Side-chain swaps in a nanobody designed against a bacterial protein

The target was the Protein Implicated in DNA repair function with RecA and MutS, from Gammaproteobacteria.

Target sequence: MLQVRAETLAVHSAVSEACVQEMSSGILALAGADIAIAVSGYAGPEGGEDGTPAGTVWFAWNFRGQTETKRMCFAGDCETVVAKAVRYALAALSEKLAHWQ

Starting nanobody, numbered sequentially along the chain: QVQLVESGGGLVQAGGSLRLSCAASGSSGLIFASGWYRQAPGKERELVAAINIFGSTDYADSVKGRFTISRDNAKNTVYLQMNSLKPEDTAVYYCNFEIVRVDGDDVEEDDYWGKGTPVTVSS

A model of the two together, with the target as the first chain:
């Protein structure tokens, strides 16, 4: 369980900064890891009911409780959005690790 | 600029073994996937083995059980252990790296190829 509070989901969509922050913190605590990543987005063809466009993806990188977030909007079909999101998450993690400490 | 350096090719008798290496230098991005392709004379280049950042592997049916791909992330190096070699394995072997870079609010993917290392398996 990624430990997203029901209050967060009641106020924010699952595709939101708040949700990915809680997801990343939850997986970090559950796994006993130093680092966690959370990703939530609308790959398409539909966006969010609140008008959020398809291709919108939120990221959170948690480094021992210190969280960085980012919102991206990728072009392309569902498969392309997922592929770009995975690549972005890991490439950005790699850059962040180079500067961590 | 990324450069791929292949080594370990050569002439070997059928049933023998070779280990290919491919090291990336000058890399400024994340190696998302790497692998080996081969091209025999008059044939199209074909995938032999690939490994992605998650450790998931893919092998051509013709080499399954005989070839093993592995990597050393600290050295940005990918290996192909080729056992029980057959004359039909004779080809030029090319390494390939998919490198991903973040540029502001964009993600860029590029494929890099080695110059090729010949492998000849004699009967």
């Amino acid at each position: 369980m990624l430990q997203v509070r029901a209050e967060t989901l009641a106020v924010h969509s699952a595709v939101s900064e708040a949700c990915v922050q809680e997801m990343s913190s939850g997986i970090l605590a559950l796994a006993g890891a130093d680092i966690a990543i959370a990703v939530s987005g609308y790959a398409g063809p539909e966006g969010g009911e609140d008008g959020t466009p398809a291709g919108t993806v939120w990221f959170a990188w948690n480094f021992r409780g210190q969280t960085e977030t980012k919102r991206m909007c990728f072009a392309g079909d569902c498969e392309t959005v997922v592929a770009k999101a995975v690549r972005y998450a890991l490439a950005a993690l790699s850059e962040k690790l180079a500067h961590w400490q | 600029q990324v450069q791929l350096v292949e080594s370990g090719g050569g002439l070997v008798q059928a049933g023998g073994s070779l280990r290919l290496s491919c090291a990336a230098s000058g890399s400024s991005g994340l190696i998302f996937a790497s692998g080996w392709y081969r091209q025999a004379p008059g044939k199209e280049r074909e995938l032999v083995a690939a490994i992605n950042i998650f450790g998931s592997t893919d092998y051509a049916d013709s080499v399954k059980g005989r070839f093993t791909i592995s990597r050393d992330n600290a050295k940005n190096t990918v290996y192909l252990q080729m056992n029980s070699l057959k004359p039909e394995d004779t080809a030029v072997y090319y390494c390939n790296f998919e490198i991903v870079r973040v540029d502001g609010d964009d993600v860029e993917e590029d494929d890099y190829w080695g110059k090729g290392t010949p492998v000849t398996v004699s009967s």

All structures and binding outcomes here were computed, and none was checked by experiment.

The first mutant carried V102P in the binder's CDR3, where valine had rested on the target's helical residues Y88, A91 and A92. The predicted interaction gained strength over the starting design, and this mutant became the current lead. Proline met target Y88, A91 and E95, while binder D106 formed a salt bridge with target K84. The ring restricts the backbone and may have steadied the loop in a suitable shape.

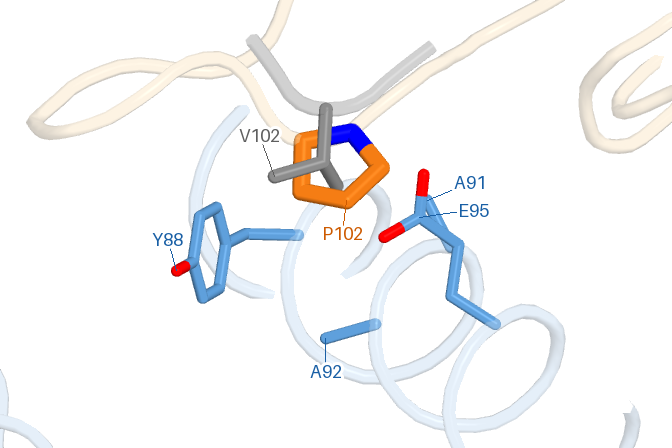
V102P beside target Y88, A91, A92 and E95, with the old side chain gray, the new one orange and target residues blue. Throughout, dashed lines are the polar contacts of just the one model drawn; a bond that most other predictions lack is treated as absent in the text.

The next mutant combined L30Q in CDR1, F54V in CDR2 and V100D in CDR3. L30 had contacted target L90, A91 and S94, F54 had covered V86 and L90, and V100 had leaned on R87. Predicted binding was far worse than that of the current lead, with no reliable placement on the target. Shrinking or polarizing these side chains probably eroded the nonpolar contact surface, though no swap could be blamed individually.

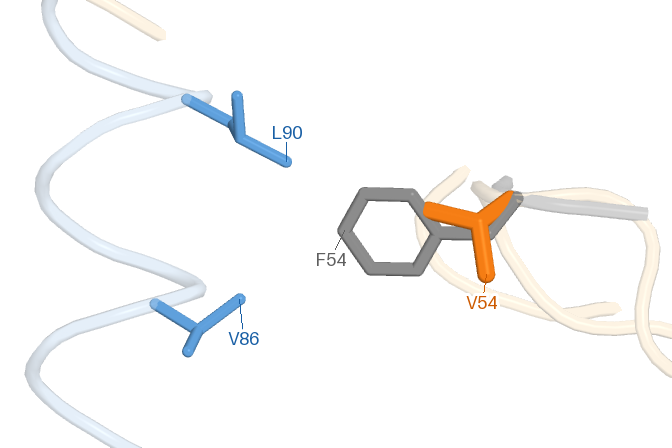
F54V, overlaid on the earlier pose, with target V86 and L90.

F54Y added a hydroxyl to the binder ring lying against target V86 and L90. Its predicted effect on binding was unfavorable. Tyrosine only grazed those residues, and binder F32 and P102 lost contact with target V86 and E95, respectively. A polar tip may have been hard to accommodate on this hydrophobic patch.

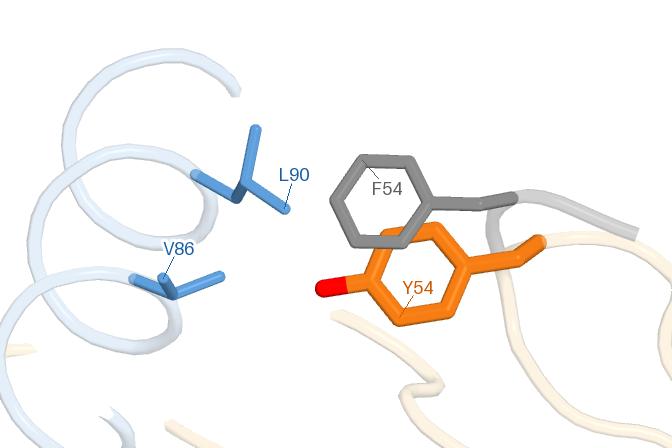
F54Y with target V86 and L90.

F32K replaced the CDR1 phenylalanine that sat against target V86 and R87. The swap sharply decreased predicted affinity, and the bound arrangement became uncertain. Lysine removed a broad nonpolar face and would have brought positive charge near the target's arginine, both plausible penalties.

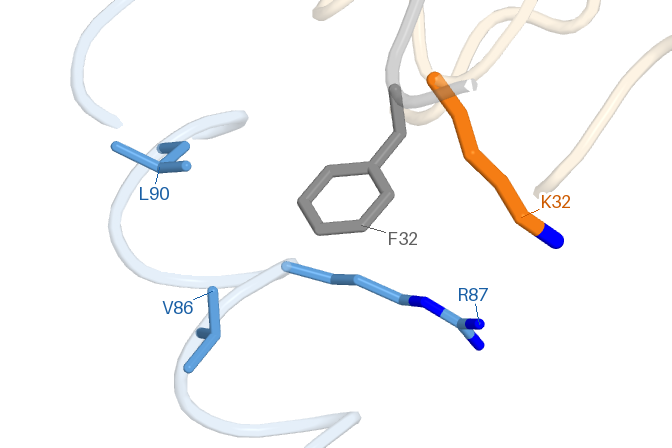
F32K with target V86, R87 and L90.

R101Y altered a CDR3 residue that only brushed target A91. The binder's predicted hold loosened greatly. Tyrosine found no stable partner and the pose shifted: binder I53, F54 and D105 reached target S94, L93 and M72, respectively, while L30 left target L90, and F32 and F54 left V86. The arginine's marginal contact did not explain so large an effect, so it may have supported the loop's shape.

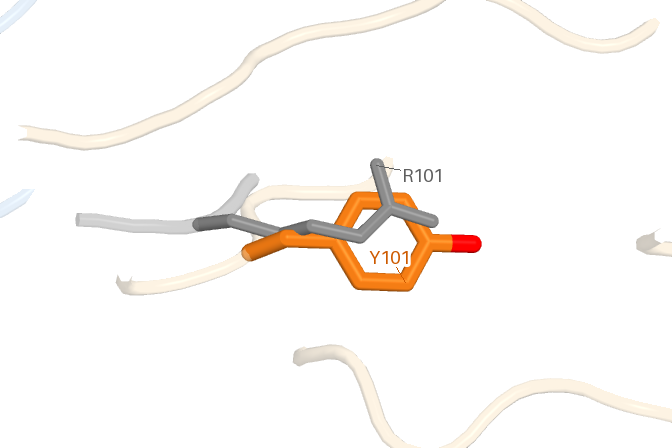
R101Y, with the earlier binder overlaid on the new pose and no target residue near enough to draw.

L30I moved the branch point of the CDR1 side chain touching target L90, A91 and S94. Relative to the current lead, it weakened the predicted association. Isoleucine kept L90 and A91 but lost S94, suggesting that shape mattered here as well as hydrophobicity.

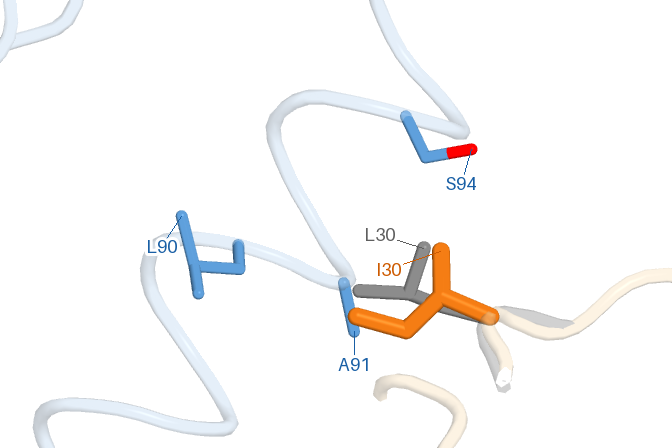
L30I with target L90, A91 and S94.

I53L in CDR2 was tested with R101N and D106E in CDR3. I53 and R101 had lightly touched target L90 and A91, respectively, and D106 had paired with target K84. The predicted interaction lost much of its strength, and no dependable complex emerged. Removal of R101 was again a suspect, but a reshaped residue 53 or a longer acid at 106 could also have contributed.

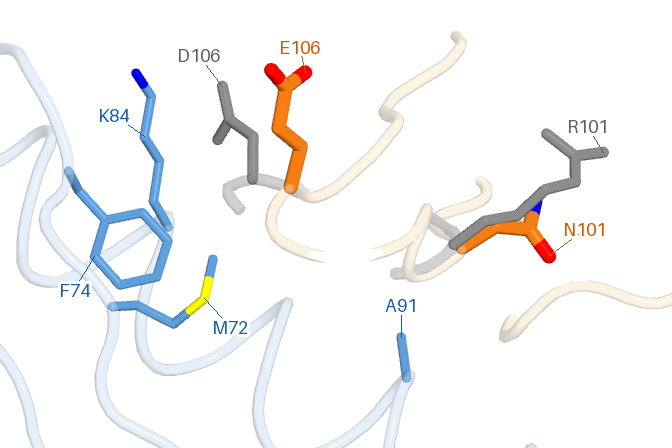
D106E and R101N with target M72, F74, K84 and A91.

V100K changed the binder valine resting against target R87. Binding was predicted to be far worse than that of the current lead, and the binder could not be placed with confidence. A long, positive side chain probably suited neither the space nor the neighboring arginine.

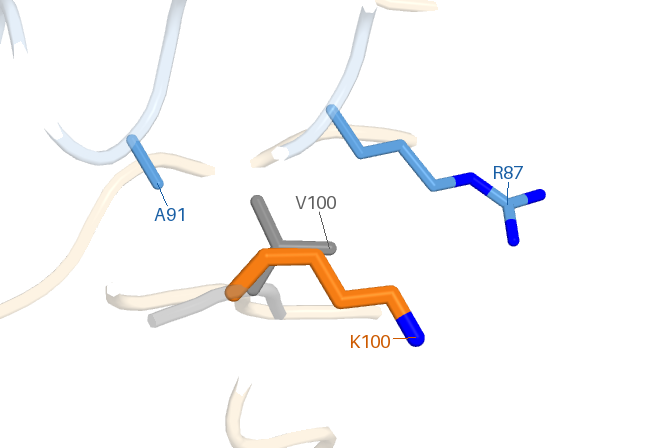
V100K with target R87 and A91.

Another mutant joined S28T, I53V and D106G. Binder S28 in CDR1 had no persistent target contact, I53 skimmed target L90, and D106 bridged to target K84. The predicted effect was unfavorable. T28 and V53 behaved much like their predecessors, whereas G106 only grazed target M72, F74 and Y88. The missing salt bridge was the likeliest cause, although it was not tested alone.

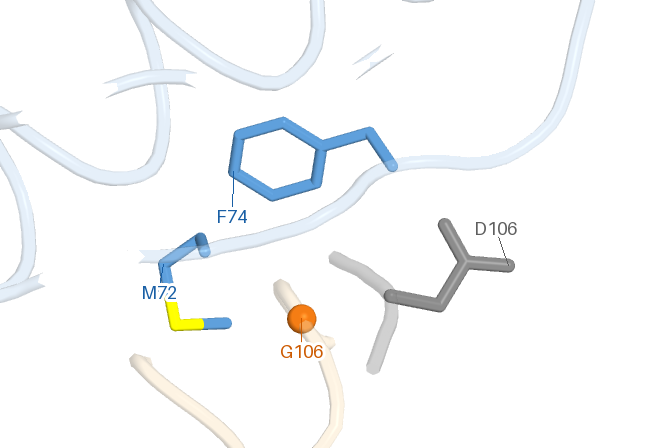
D106G with target M72 and F74, the earlier binder overlaid on the new pose.

G104E gave a side chain to a CDR3 glycine at the fringe of target K70, M72 and Y88. It increased predicted affinity, and the mutant became the current lead. Glutamate touched K70 and M72 only lightly in this model, but negative charge near the target's lysine offered a reasonable explanation.

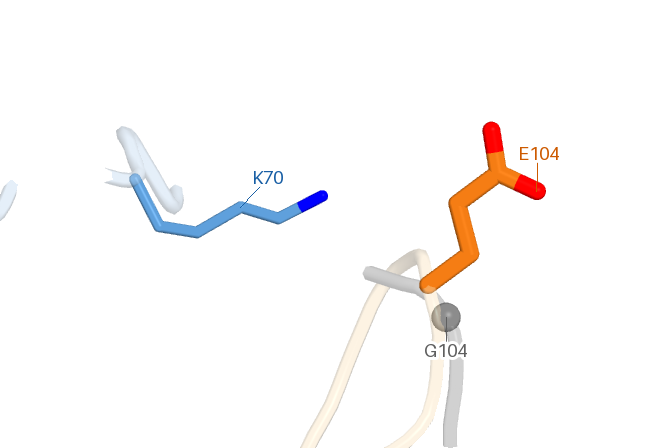
G104E with target K70.

A33S in CDR1 came together with D103R and E109S in CDR3. A33 had no regular target partner, D103 brushed target M72 and Y88, and E109 lay against target R87 in a salt bridge. The predicted hold tightened, and all three swaps passed into the current lead. S33 stayed clear of the target, R103 made the same faint contacts, and S109 merely grazed R87. With a salt bridge lost, these contacts did not account for the gain.

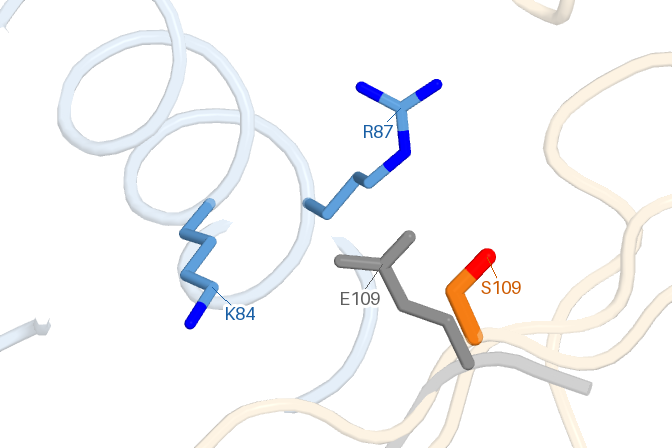
E109S with target K84 and R87.

V107D put an acid in place of the CDR3 valine nestled against target K84, R87 and Y88. It greatly weakened the predicted association and left the binding position unresolved. Despite the positive charges nearby, valine had probably been engaging the aromatic ring and the hydrocarbon stems of lysine and arginine, where burying a carboxylate would be costly.

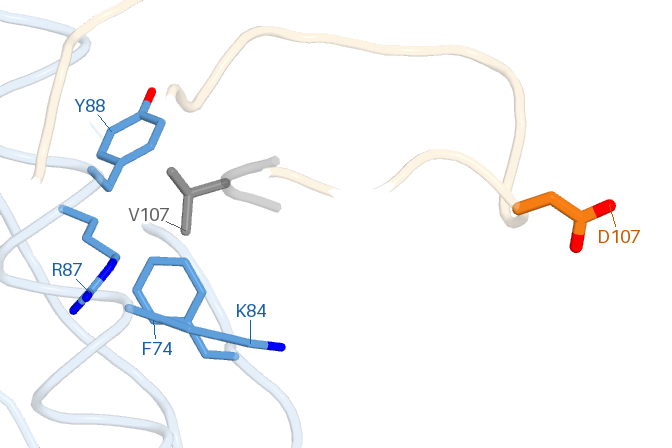
V107D, overlaid on the earlier pose, with target F74, K84, R87 and Y88.

S109E restored the binder's original glutamate where serine had scarcely reached target R87. The predicted interaction kept about the same strength, and the current lead retained serine. The contact and salt bridge with R87 returned without evident benefit, perhaps because pairing the charges only repaid the cost of shedding water. The earlier gain therefore more likely came from A33S, D103R or both.

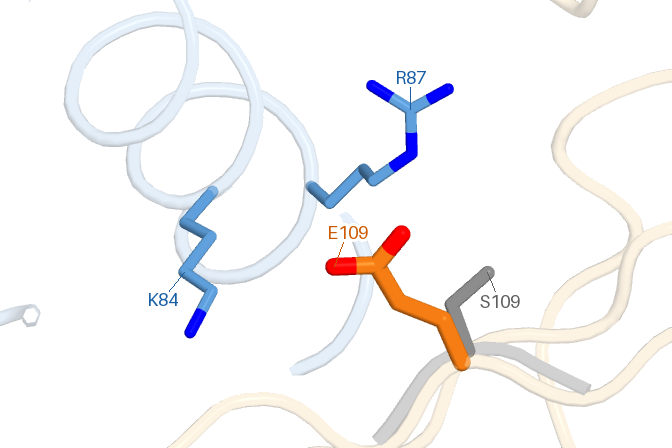
S109E with target K84 and R87.

F32Y, V100I and E104G were then combined in the binder. F32 had contacted target V86 and R87, and V100 had contacted R87 and A91. In the current lead, E104 now made a salt bridge and a backbone hydrogen bond with target K70. Predicted binding was worse. Y32 exchanged V86 for L90, I100 kept the same partners, G104 retained only the hydrogen bond, and binder L30 lost target A91. Removing the acid could explain the decline, in line with G104E, but so could the altered nonpolar fit.

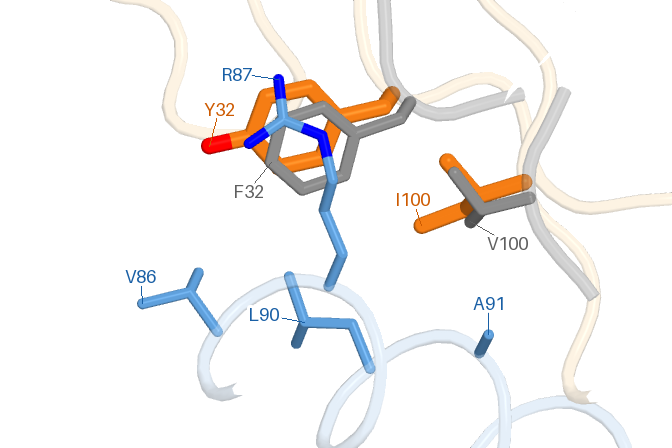
F32Y and V100I with target V86, R87, L90 and A91.

E104D shortened the binder acid that was hydrogen-bonded and ion-paired to target K70. Its predicted effect was essentially null, and glutamate was kept. Aspartate only brushed target K70 and M72, suggesting that nearby negative charge mattered more than an exact bonding geometry.

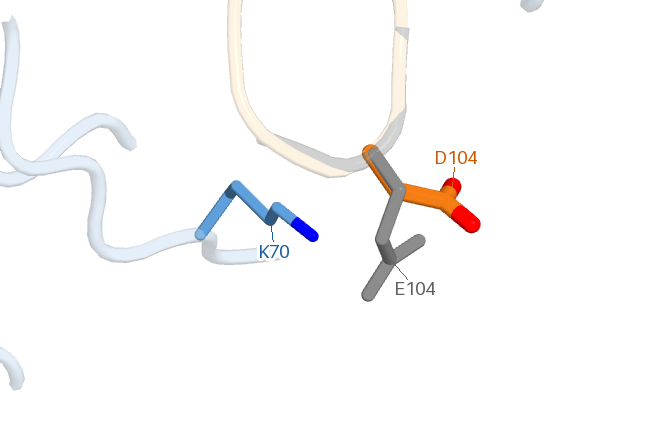
E104D with target K70.

P102V returned valine to the binder position where proline touched target Y88, A91, A92 and E95. The swap decreased predicted affinity and was not kept. Valine reached the same residues, so the contacts did not explain the difference, and backbone restraint remained a plausible source of proline's advantage.

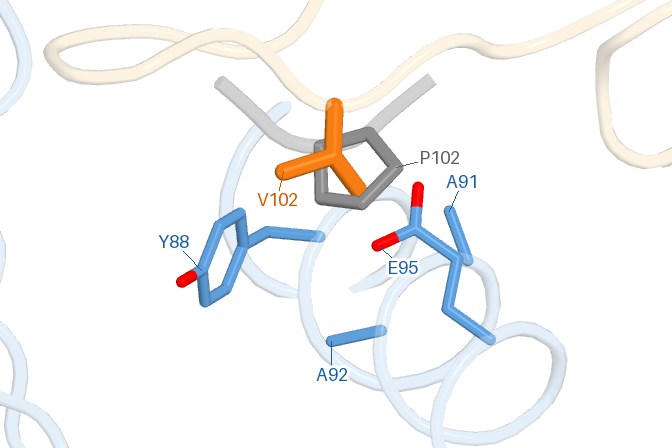
P102V with target Y88, A91, A92 and E95.

The best design overall carried A33S, V102P, D103R, G104E and E109S. It was predicted to bind far better than the starting nanobody, with moderate confidence in the modelled interface.

Final sequence: QVQLVESGGGLVQAGGSLRLSCAASGSSGLIFSSGWYRQAPGKERELVAAINIFGSTDYADSVKGRFTISRDNAKNTVYLQMNSLKPEDTAVYYCNFEIVRPREDDVESDDYWGKGTPVTVSS

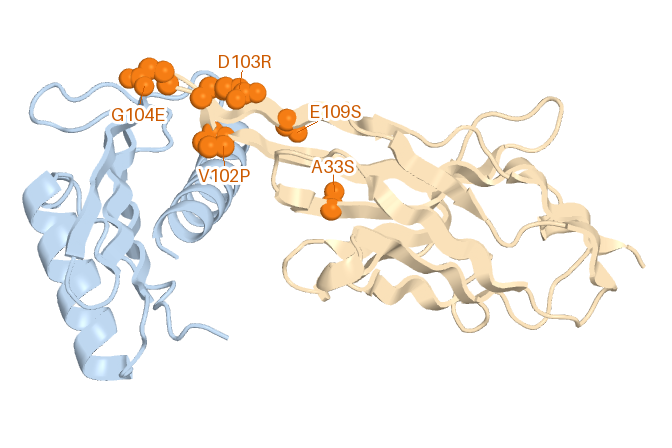
The final complex, with the target pale blue, the binder pale orange and side chains differing from the start as orange spheres.

The predictions favored a closely fitted nonpolar surface against the target's helical stretch from K84 to E95. Binder L30, F32, I53 and F54 covered the area around target V86 and L90, with leucine preferred to isoleucine at 30 and phenylalanine to tyrosine at 54. In CDR3, they favored compact hydrophobic residues at 100 and 107, beside target R87, and proline at 102, beside target Y88 and A91. Arginine at 101 appeared worth keeping despite its minimal contact.

Around this core, the predictions favored either acid at binder 104 near target K70 and, less certainly, aspartate at 106 near target K84. Binder E98 paired with target R87 but was never varied, and a further salt bridge from position 109 brought no predicted gain. The swaps most clearly to avoid were R101Y and those putting charge into the core, namely lysine at 32 or 100 and aspartate at 107, even though the last seemed to complement the target's charge.